The starting design was a 93-residue minibinder directed at an XRE family transcriptional regulator from Listeria.

Target sequence: MFDLKYVKRKRLEIGYSLKDMADLLDIKNASTYYKYENGSYSFKAEMLPKLANALDCDIENFFKEKLSKTEINNKESCFNQEARK

Starting design: EEEEEEEEEEEEESGPSGGKRRKIRMLKKQMNEFLMMSDSIEIELVKKIKTSSGEEAKKYKKLLELVDKYFDKKMEEYFRKINELLELIEEEN

Backbone model:
Amino acid sequence: MFDLKYVKRKRLEIGYSLKDMADLLDIKNASTYYKYENGSYSFKAEMLPKLANALDCDIENFFKEKLSKTEINNKESCFNQEARK
Amino acid sequence: EEEEEEEEEEEEESGPSGGKRRKIRMLKKQMNEFLMMSDSIEIELVKKIKTSSGEEAKKYKKLLELVDKYFDKKMEEYFRKINELLELIEEEN
Repeated sequence: MFDLKYVKRKRLEIGYSLKDMADLLDIKNASTYYKYENGSYSFKAEMLPKLANALDCDIENFFKEKLSKTEINNKESCFNQEARK
Repeated sequence: EEEEEEEEEEEEESGPSGGKRRKIRMLKKQMNEFLMMSDSIEIELVKKIKTSSGEEAKKYKKLLELVDKYFDKKMEEYFRKINELLELIEEEN
């Protein structure tokens, strides 16, 4: 569901260190961010806007495949997601 | 204030918990240094991939894959060693 390989690939392409990512997401230690990136911890929904901004991509890039395609067809008339948060 | 620091070498602090806590601190330090170094290596490999093409880029991509697996394995070892020591300390208390 959540594409952790995309996250790591994007980070390395930009050249950000694990420390840089931890700082950007207000995570205490690089090793803690490493646990998120390797899947030991799950990224919380509230972290995703910061993650997308840090990686210069869209939140939907993290969920490329399944779930959102089907649901979005139904709801696109009603919602917008530039909630800023 | 006249404390002239008791530099008296105290006994070796040999309590089992004391040694394990010190080892955990040392392991965490080593783990963090290793993580920062390994991350630096991967960033540099991505730079080499971007500045090369064709077969050279494929070789660097393969190398990146190999070192990534090695670095993850080492991190798992650090976490496992630290967790084992934490469990032993809990058993003593």

All structures and binding effects described here were predicted from modelled interfaces, and none was measured.

The binder lay against the target with two helices. On the first, Asp39 formed a salt bridge with target Arg11, hydrogen-bonded to the backbone of target Leu18 and rested against target Ser17 and Leu18. Binder Leu35, Glu42, Ile43, Val46 and Lys50 lined the same face. On the second helix, Asp68 joined Glu42 in pairing with target Lys8, while Asp72, Met75 and Phe79 gathered around target Tyr34.

## Mutant 1: D39E, I43F

The model suggested that D39E with I43F left affinity lower than before. The mutant could not be placed reliably on the target. Glutamate kept the charge of binder Asp39 but moved it one methylene outward, which may have prevented it from meeting both target Arg11 and the Leu18 backbone. Phenylalanine also added bulk where Ile43 had lain against target Ser17. The starting design remained the current lead.

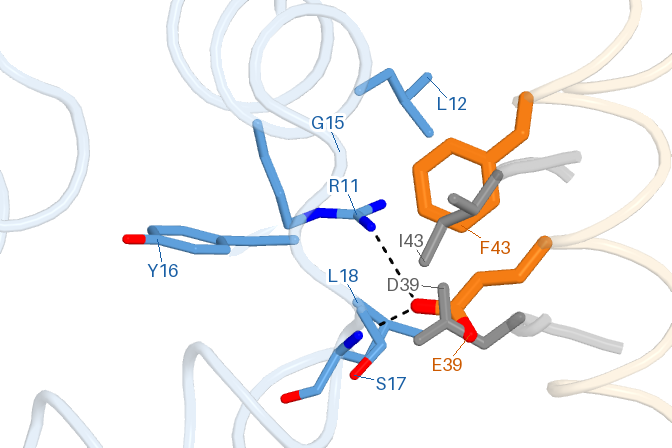
D39E and I43F near target Arg11, Ser17 and Leu18, with old side chains in gray, new ones in orange and target residues in blue. Here and below, any dashes link polar atoms that lie close in one sampled model; a bond that most other predictions lack is treated as absent in the text.

## Mutant 2: E42Y, V46K

Against the target, E42Y with V46K made for a much worse predicted binder. Binder Glu42 and Val46 had both touched target Leu12, with Glu42 also bridging to target Lys8. No dependable arrangement emerged for the mutant. Trading an acid for a bulky ring removed the ion pair, and a lysine probably suited the nonpolar leucine poorly. Neither substitution was kept.

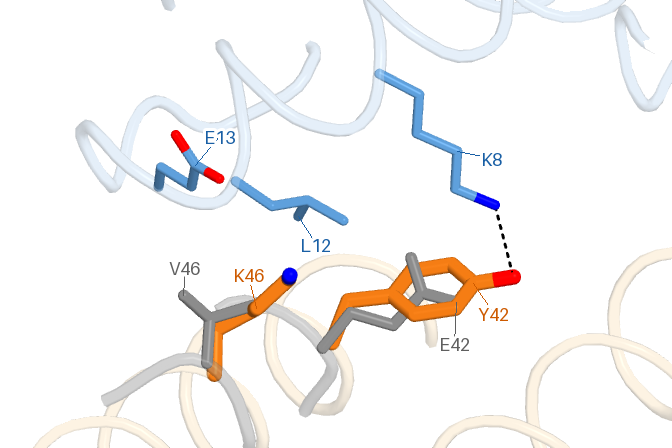
E42Y and V46K beside target Lys8, Leu12 and Glu13.

## Mutant 3: K50R, D68A

Following K50R and D68A, the complex was predicted to be less stable. Binder Lys50 had hydrogen-bonded to the backbone of target Glu13, and Asp68 had paired with target Lys8. The mutant's binding geometry was uncertain. Arginine can still donate hydrogen bonds, whereas alanine offers Lys8 no polar partner, so D68A was a plausible but unproven cause. The current lead was unchanged.

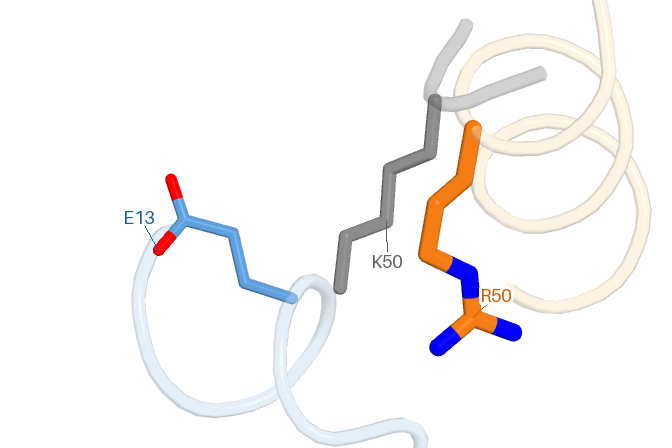
K50R beside target Glu13.

## Mutant 4: I43P, F79K

The I43P/F79K mutant, set against the current lead, was predicted to be a far weaker binder, and it found no settled position. Proline lacks the amide hydrogen that a helix needs and probably distorted the binder where Ile43 had met target Ser17. Lysine replaced the Phe79 ring, which had lain against target Tyr34 and Lys35, and so brought like charges together. Both substitutions were discarded.

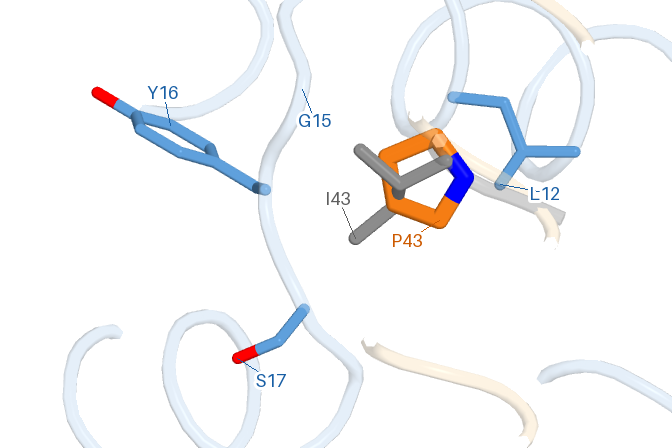
I43P near target Leu12, Gly15, Tyr16 and Ser17, with the mutant overlaid on the earlier design's pose.

## Mutant 5: L35A, E42Q, V46I

When L35A, E42Q and V46I were evaluated together, the result was a looser predicted binder than the current lead. Its placement was unresolved. Binder Leu35 had spanned target Leu18, Ser31 and Tyr34, a patch that alanine is probably too short to cover. E42Q neutralized a partner of target Lys8, and V46I enlarged the side chain facing target Leu12. Their effects could not be separated, and the set was dropped.

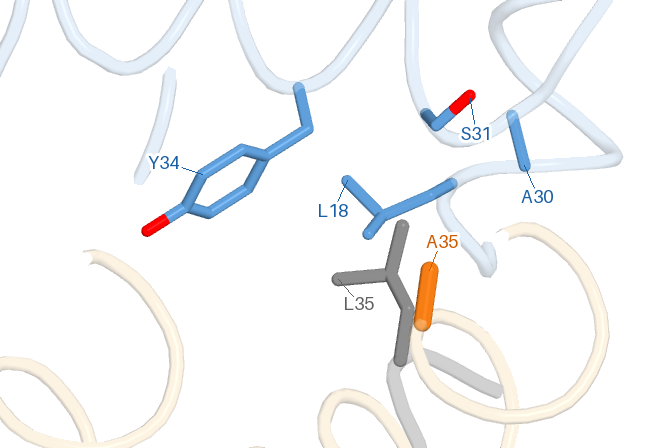
L35A facing target Leu18, Ala30, Ser31 and Tyr34.

## Mutant 6: D39W, M75I

The model suggested that D39W with M75I left affinity far lower than before, and it offered no credible docking. Tryptophan could not reproduce the salt bridge from binder Asp39 to target Arg11, and was probably too large for the space beside the target Leu18 backbone. Branched isoleucine may also have fitted target Tyr34 less well than flexible Met75. The starting design stayed in place.

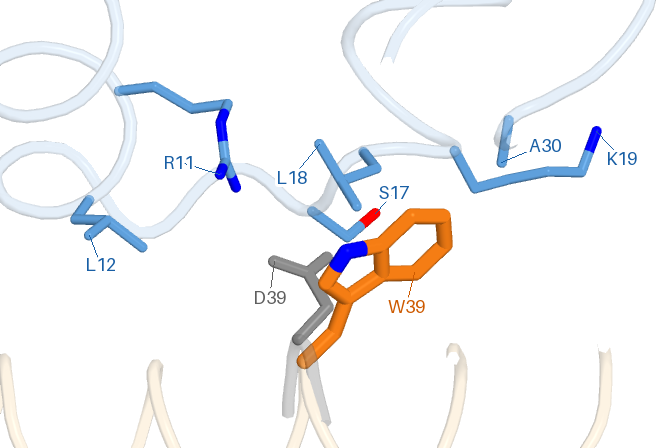
D39W near target Arg11, Ser17 and Leu18, with the mutant superposed on the earlier design's pose.

## Mutant 7: D39E, M75Y, F79M

Against the target, D39E, M75Y and F79M made for a much worse predicted binder. The model again failed to settle on an arrangement. Besides lengthening the acid that faced target Arg11, this mutant swapped aromatic and flexible side chains at binder positions 75 and 79, both of which had contacted target Tyr34. The larger loss than in mutant 1 hinted that this patch depended on shape as well as hydrophobicity. None of the substitutions was retained.

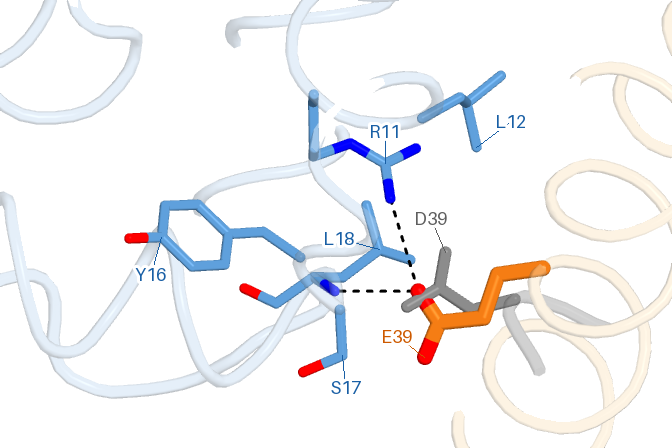
D39E beside target Arg11, Ser17 and Leu18.

## Mutant 8: L35M, N83D

Following L35M and N83D, the complex was predicted to be more stable. Binder Met35 kept leucine's contacts with target Leu18 and Ser31 but reached Ala30 in place of Tyr34. Position 83 made no lasting contact as either residue.

The binder also shifted. Its Met31 and Phe79 gained contact with target Ser31, and its Val46 with target Glu13, while Ile43 left target Ser17 and Lys50 lost its backbone hydrogen bond. The longer, unbranched methionine may have allowed a better seating, although it was not tested alone. This mutant became the current lead.

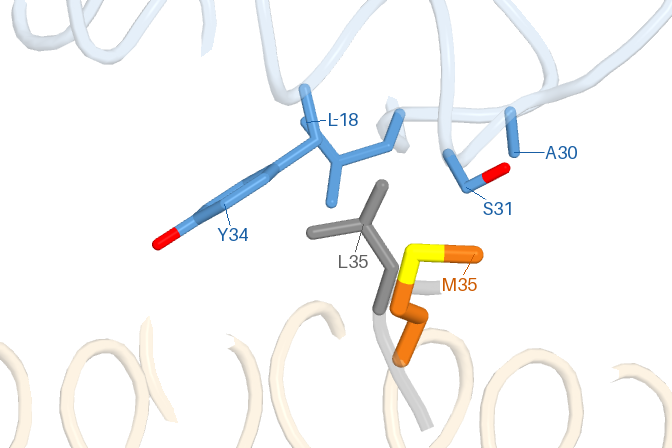
L35M among target Leu18, Ala30, Ser31 and Tyr34, with the old binder overlaid on the new pose.

## Mutant 9: E6D, F71M

The E6D/F71M mutant, set against the current lead, was a stronger predicted binder. Binder Phe71 had made no persistent target contact, whereas Met71 lay against target Tyr34, perhaps because a flexible chain could reach where a rigid ring could not. Loop position 6 stayed off the interface. Elsewhere, binder Ile43 regained target Ser17, and Met31 and Phe79 withdrew from target Ser31. Both substitutions were carried forward.

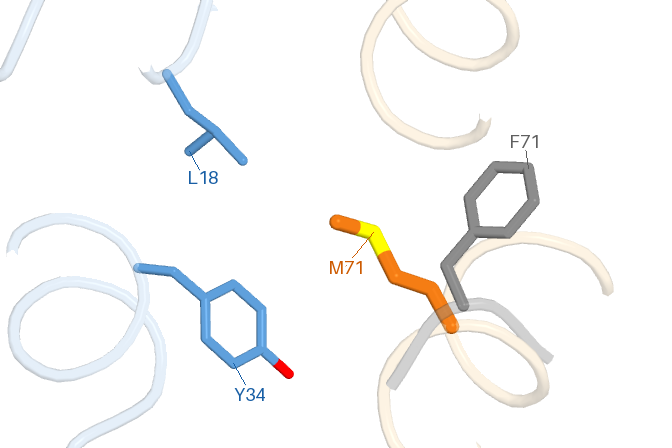
F71M beside target Leu18 and Tyr34.

## Mutant 10: D39H, I43E, V46P

With D39H, I43E and V46P under evaluation, the model returned a far looser binder than the current lead. No trustworthy complex was obtained. Histidine removed the negative charge opposite target Arg11, and glutamate put a charge where binder Ile43 had covered target Gly15 and Ser17. Proline probably disturbed the helix where Val46 had met target Leu12 and Glu13. Any of these could have sufficed, and all were discarded.

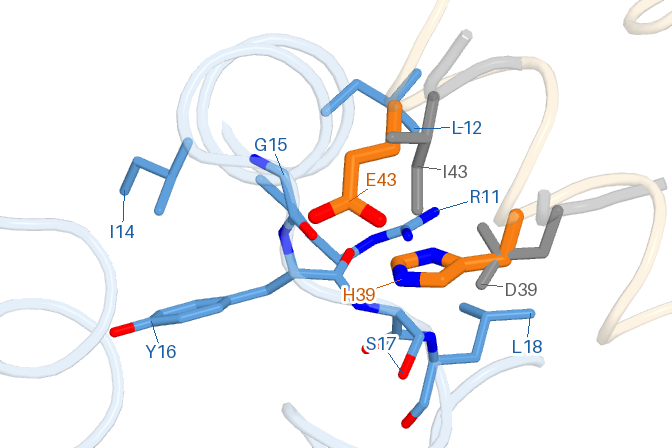
D39H and I43E near target Arg11, Gly15, Ser17 and Leu18, with the mutant placed on the earlier design's pose.

## Mutant 11: E42D, L64Q

The model suggested that E42D with L64Q left affinity lower than before. Binder Asp42 preserved both the salt bridge to target Lys8 and the contact with target Leu12. Leu64 had only grazed target Arg9, and Gln64 only grazed target Leu12. Binder Asp39 lost contact with target Ser17, but these small differences did not clearly explain the decline. The current lead was retained.

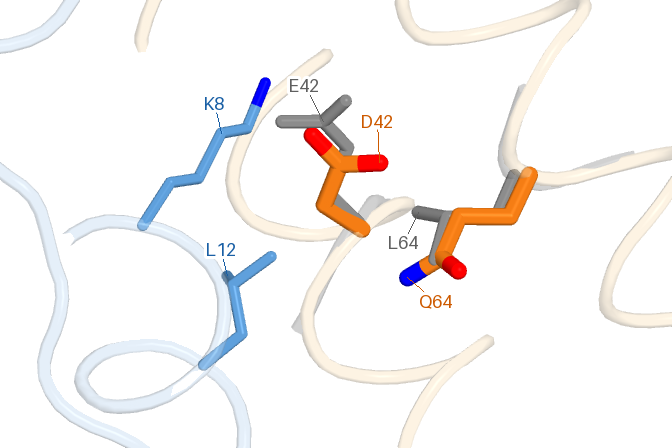
E42D and L64Q near target Lys8 and Leu12, with the old binder superposed on the new pose.

## Mutant 12: E42A, I43A

Against the target, E42A with I43A made for a worse predicted binder. The salt bridge from binder position 42 to target Lys8 disappeared, as did the contacts of position 43 with target Gly15 and Ser17. Both alanines merely brushed target Leu12, and binder Asp39 again lost target Ser17. The truncated side chains probably left this surface underfilled, and they were not kept.

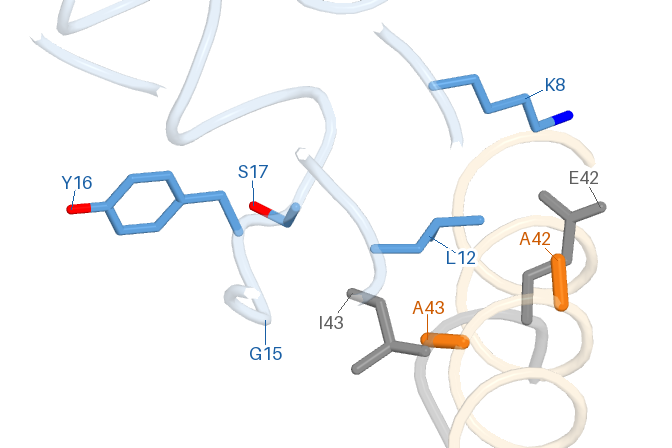
E42A and I43A facing target Lys8, Leu12, Gly15 and Ser17.

## Mutant 13: E1N, V46T

Following E1N and V46T, the complex was predicted to be more stable. Binder Thr46 contacted target Leu12 and Glu13 just as valine had, and position 1 remained without a stable contact, so the contacts did not account for the gain. Threonine keeps valine's size and branching, and its hydroxyl may have suited a site bordering a charged residue. The mutant became the current lead.

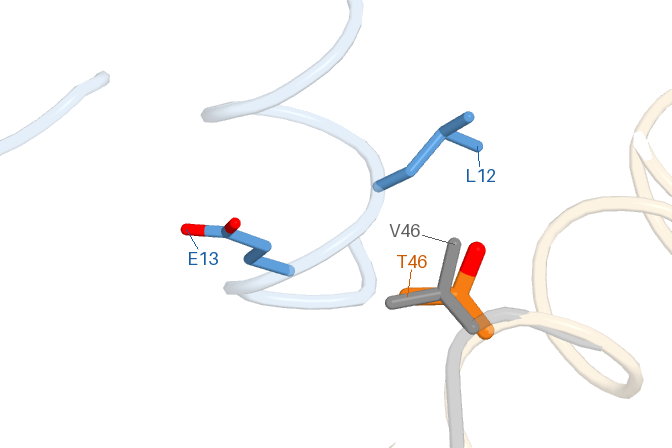
V46T against target Leu12 and Glu13.

## Mutant 14: E2Q, M35W

The E2Q/M35W mutant, set against the current lead, was predicted to bind far more weakly, and its position was ill defined. In the current lead, binder Glu2 touched target Thr32, and Met35 nestled among target Leu18, Ala30, Ser31 and Tyr34. A rigid indole was probably too large for that patch, although the loop substitution may have contributed. Both were rejected.

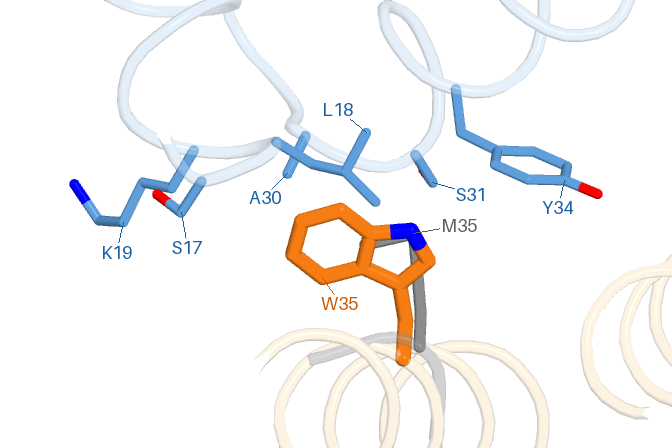
M35W near target Leu18, Ala30, Ser31 and Tyr34, with the mutant overlaid on the earlier design's pose.

## Mutant 15: E3P, E7Q

When E3P and E7Q were evaluated, the resulting binder was predicted to be about as tight as the current lead. Neither glutamate, both in the binder's N-terminal loop, had held a target contact. Pro3 came only marginally against target Tyr41, and Gln7 stayed free. Proline was apparently tolerated here, away from the interface helices, but the current lead was not replaced.

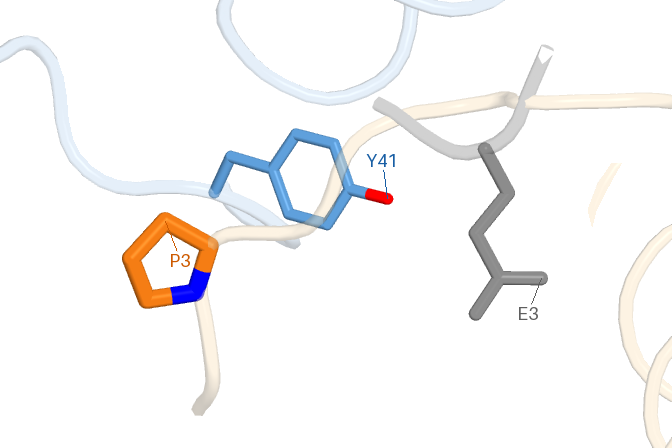
E3P near target Tyr41, with the old binder placed on the new pose.

## Mutant 16: E42Q, K62R, D68S

The model suggested that E42Q, K62R and D68S left affinity higher than before. Binder Gln42 and Ser68 replaced the salt bridges to target Lys8 with hydrogen bonds, and Gln42 still lay against target Leu12. Position 62 had no consistent contact before or after, and binder Asp39 lost target Ser17.

Neutral polar groups cost less to desolvate than carboxylates, which may have helped while still giving Lys8 partners. However, E42Q had also appeared in mutant 5, which fared worse, so the gain could be assigned only to the combination. All three substitutions were kept.

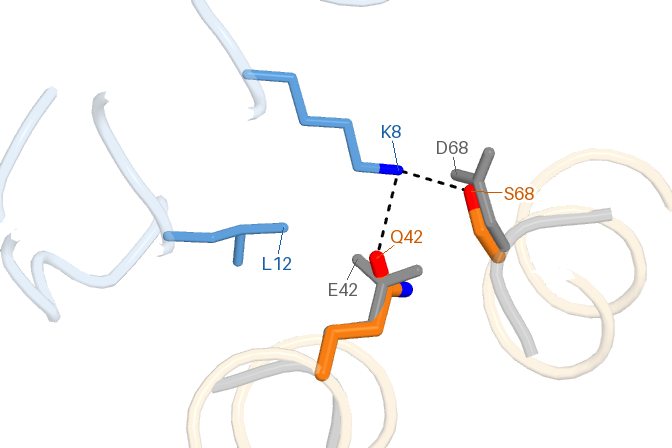
E42Q and D68S beside target Lys8 and Leu12.

## Final design and target preferences

Mutant 16 was the best design overall, with a confidently modelled interface and far stronger predicted binding than the start. It carried E1N, E6D, L35M, E42Q, V46T, K62R, D68S, F71M and N83D.

Final sequence: NEEEEDEEEEEEESGPSGGKRRKIRMLKKQMNEFMMMSDSIQIELTKKIKTSSGEEAKKYKRLLELVSKYMDKKMEEYFRKIDELLELIEEEN

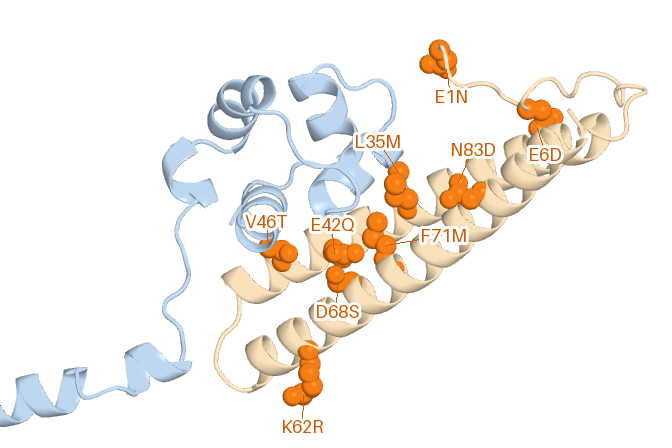
The whole final complex, with the target in pale blue, the binder in pale orange and side chains that differ from the start as orange spheres.

On the binder's first helix, the predictions favored aspartate at position 39, engaging target Arg11 and the Leu18 backbone. Every mutant that replaced it fared worse, even with glutamate, though always alongside other substitutions. They also favored a flexible, medium-sized hydrophobic residue such as methionine at 35, over target Leu18, Ala30, Ser31 and Tyr34, with neighboring Met36 against target Lys19. Isoleucine suited position 43, over target Gly15 and Ser17, and a compact branched residue such as threonine suited 46, beside target Leu12 and Glu13.

Target Lys8 appeared to want polar partners at binder positions 42 and 68, but these did not need to be charged, as glutamine and serine served in the best design. On the second helix, the predictions favored surrounding target Tyr34 with Met71, Met75 and Phe79, together with a hydrogen bond from Asp72.

The features to avoid, as inferred from combined substitutions, were proline within the first helix, large aromatic residues at 35, 39, 42 or 43, charged residues at 43, 46 or 79, and alanine in place of side chains that covered or hydrogen-bonded to the target.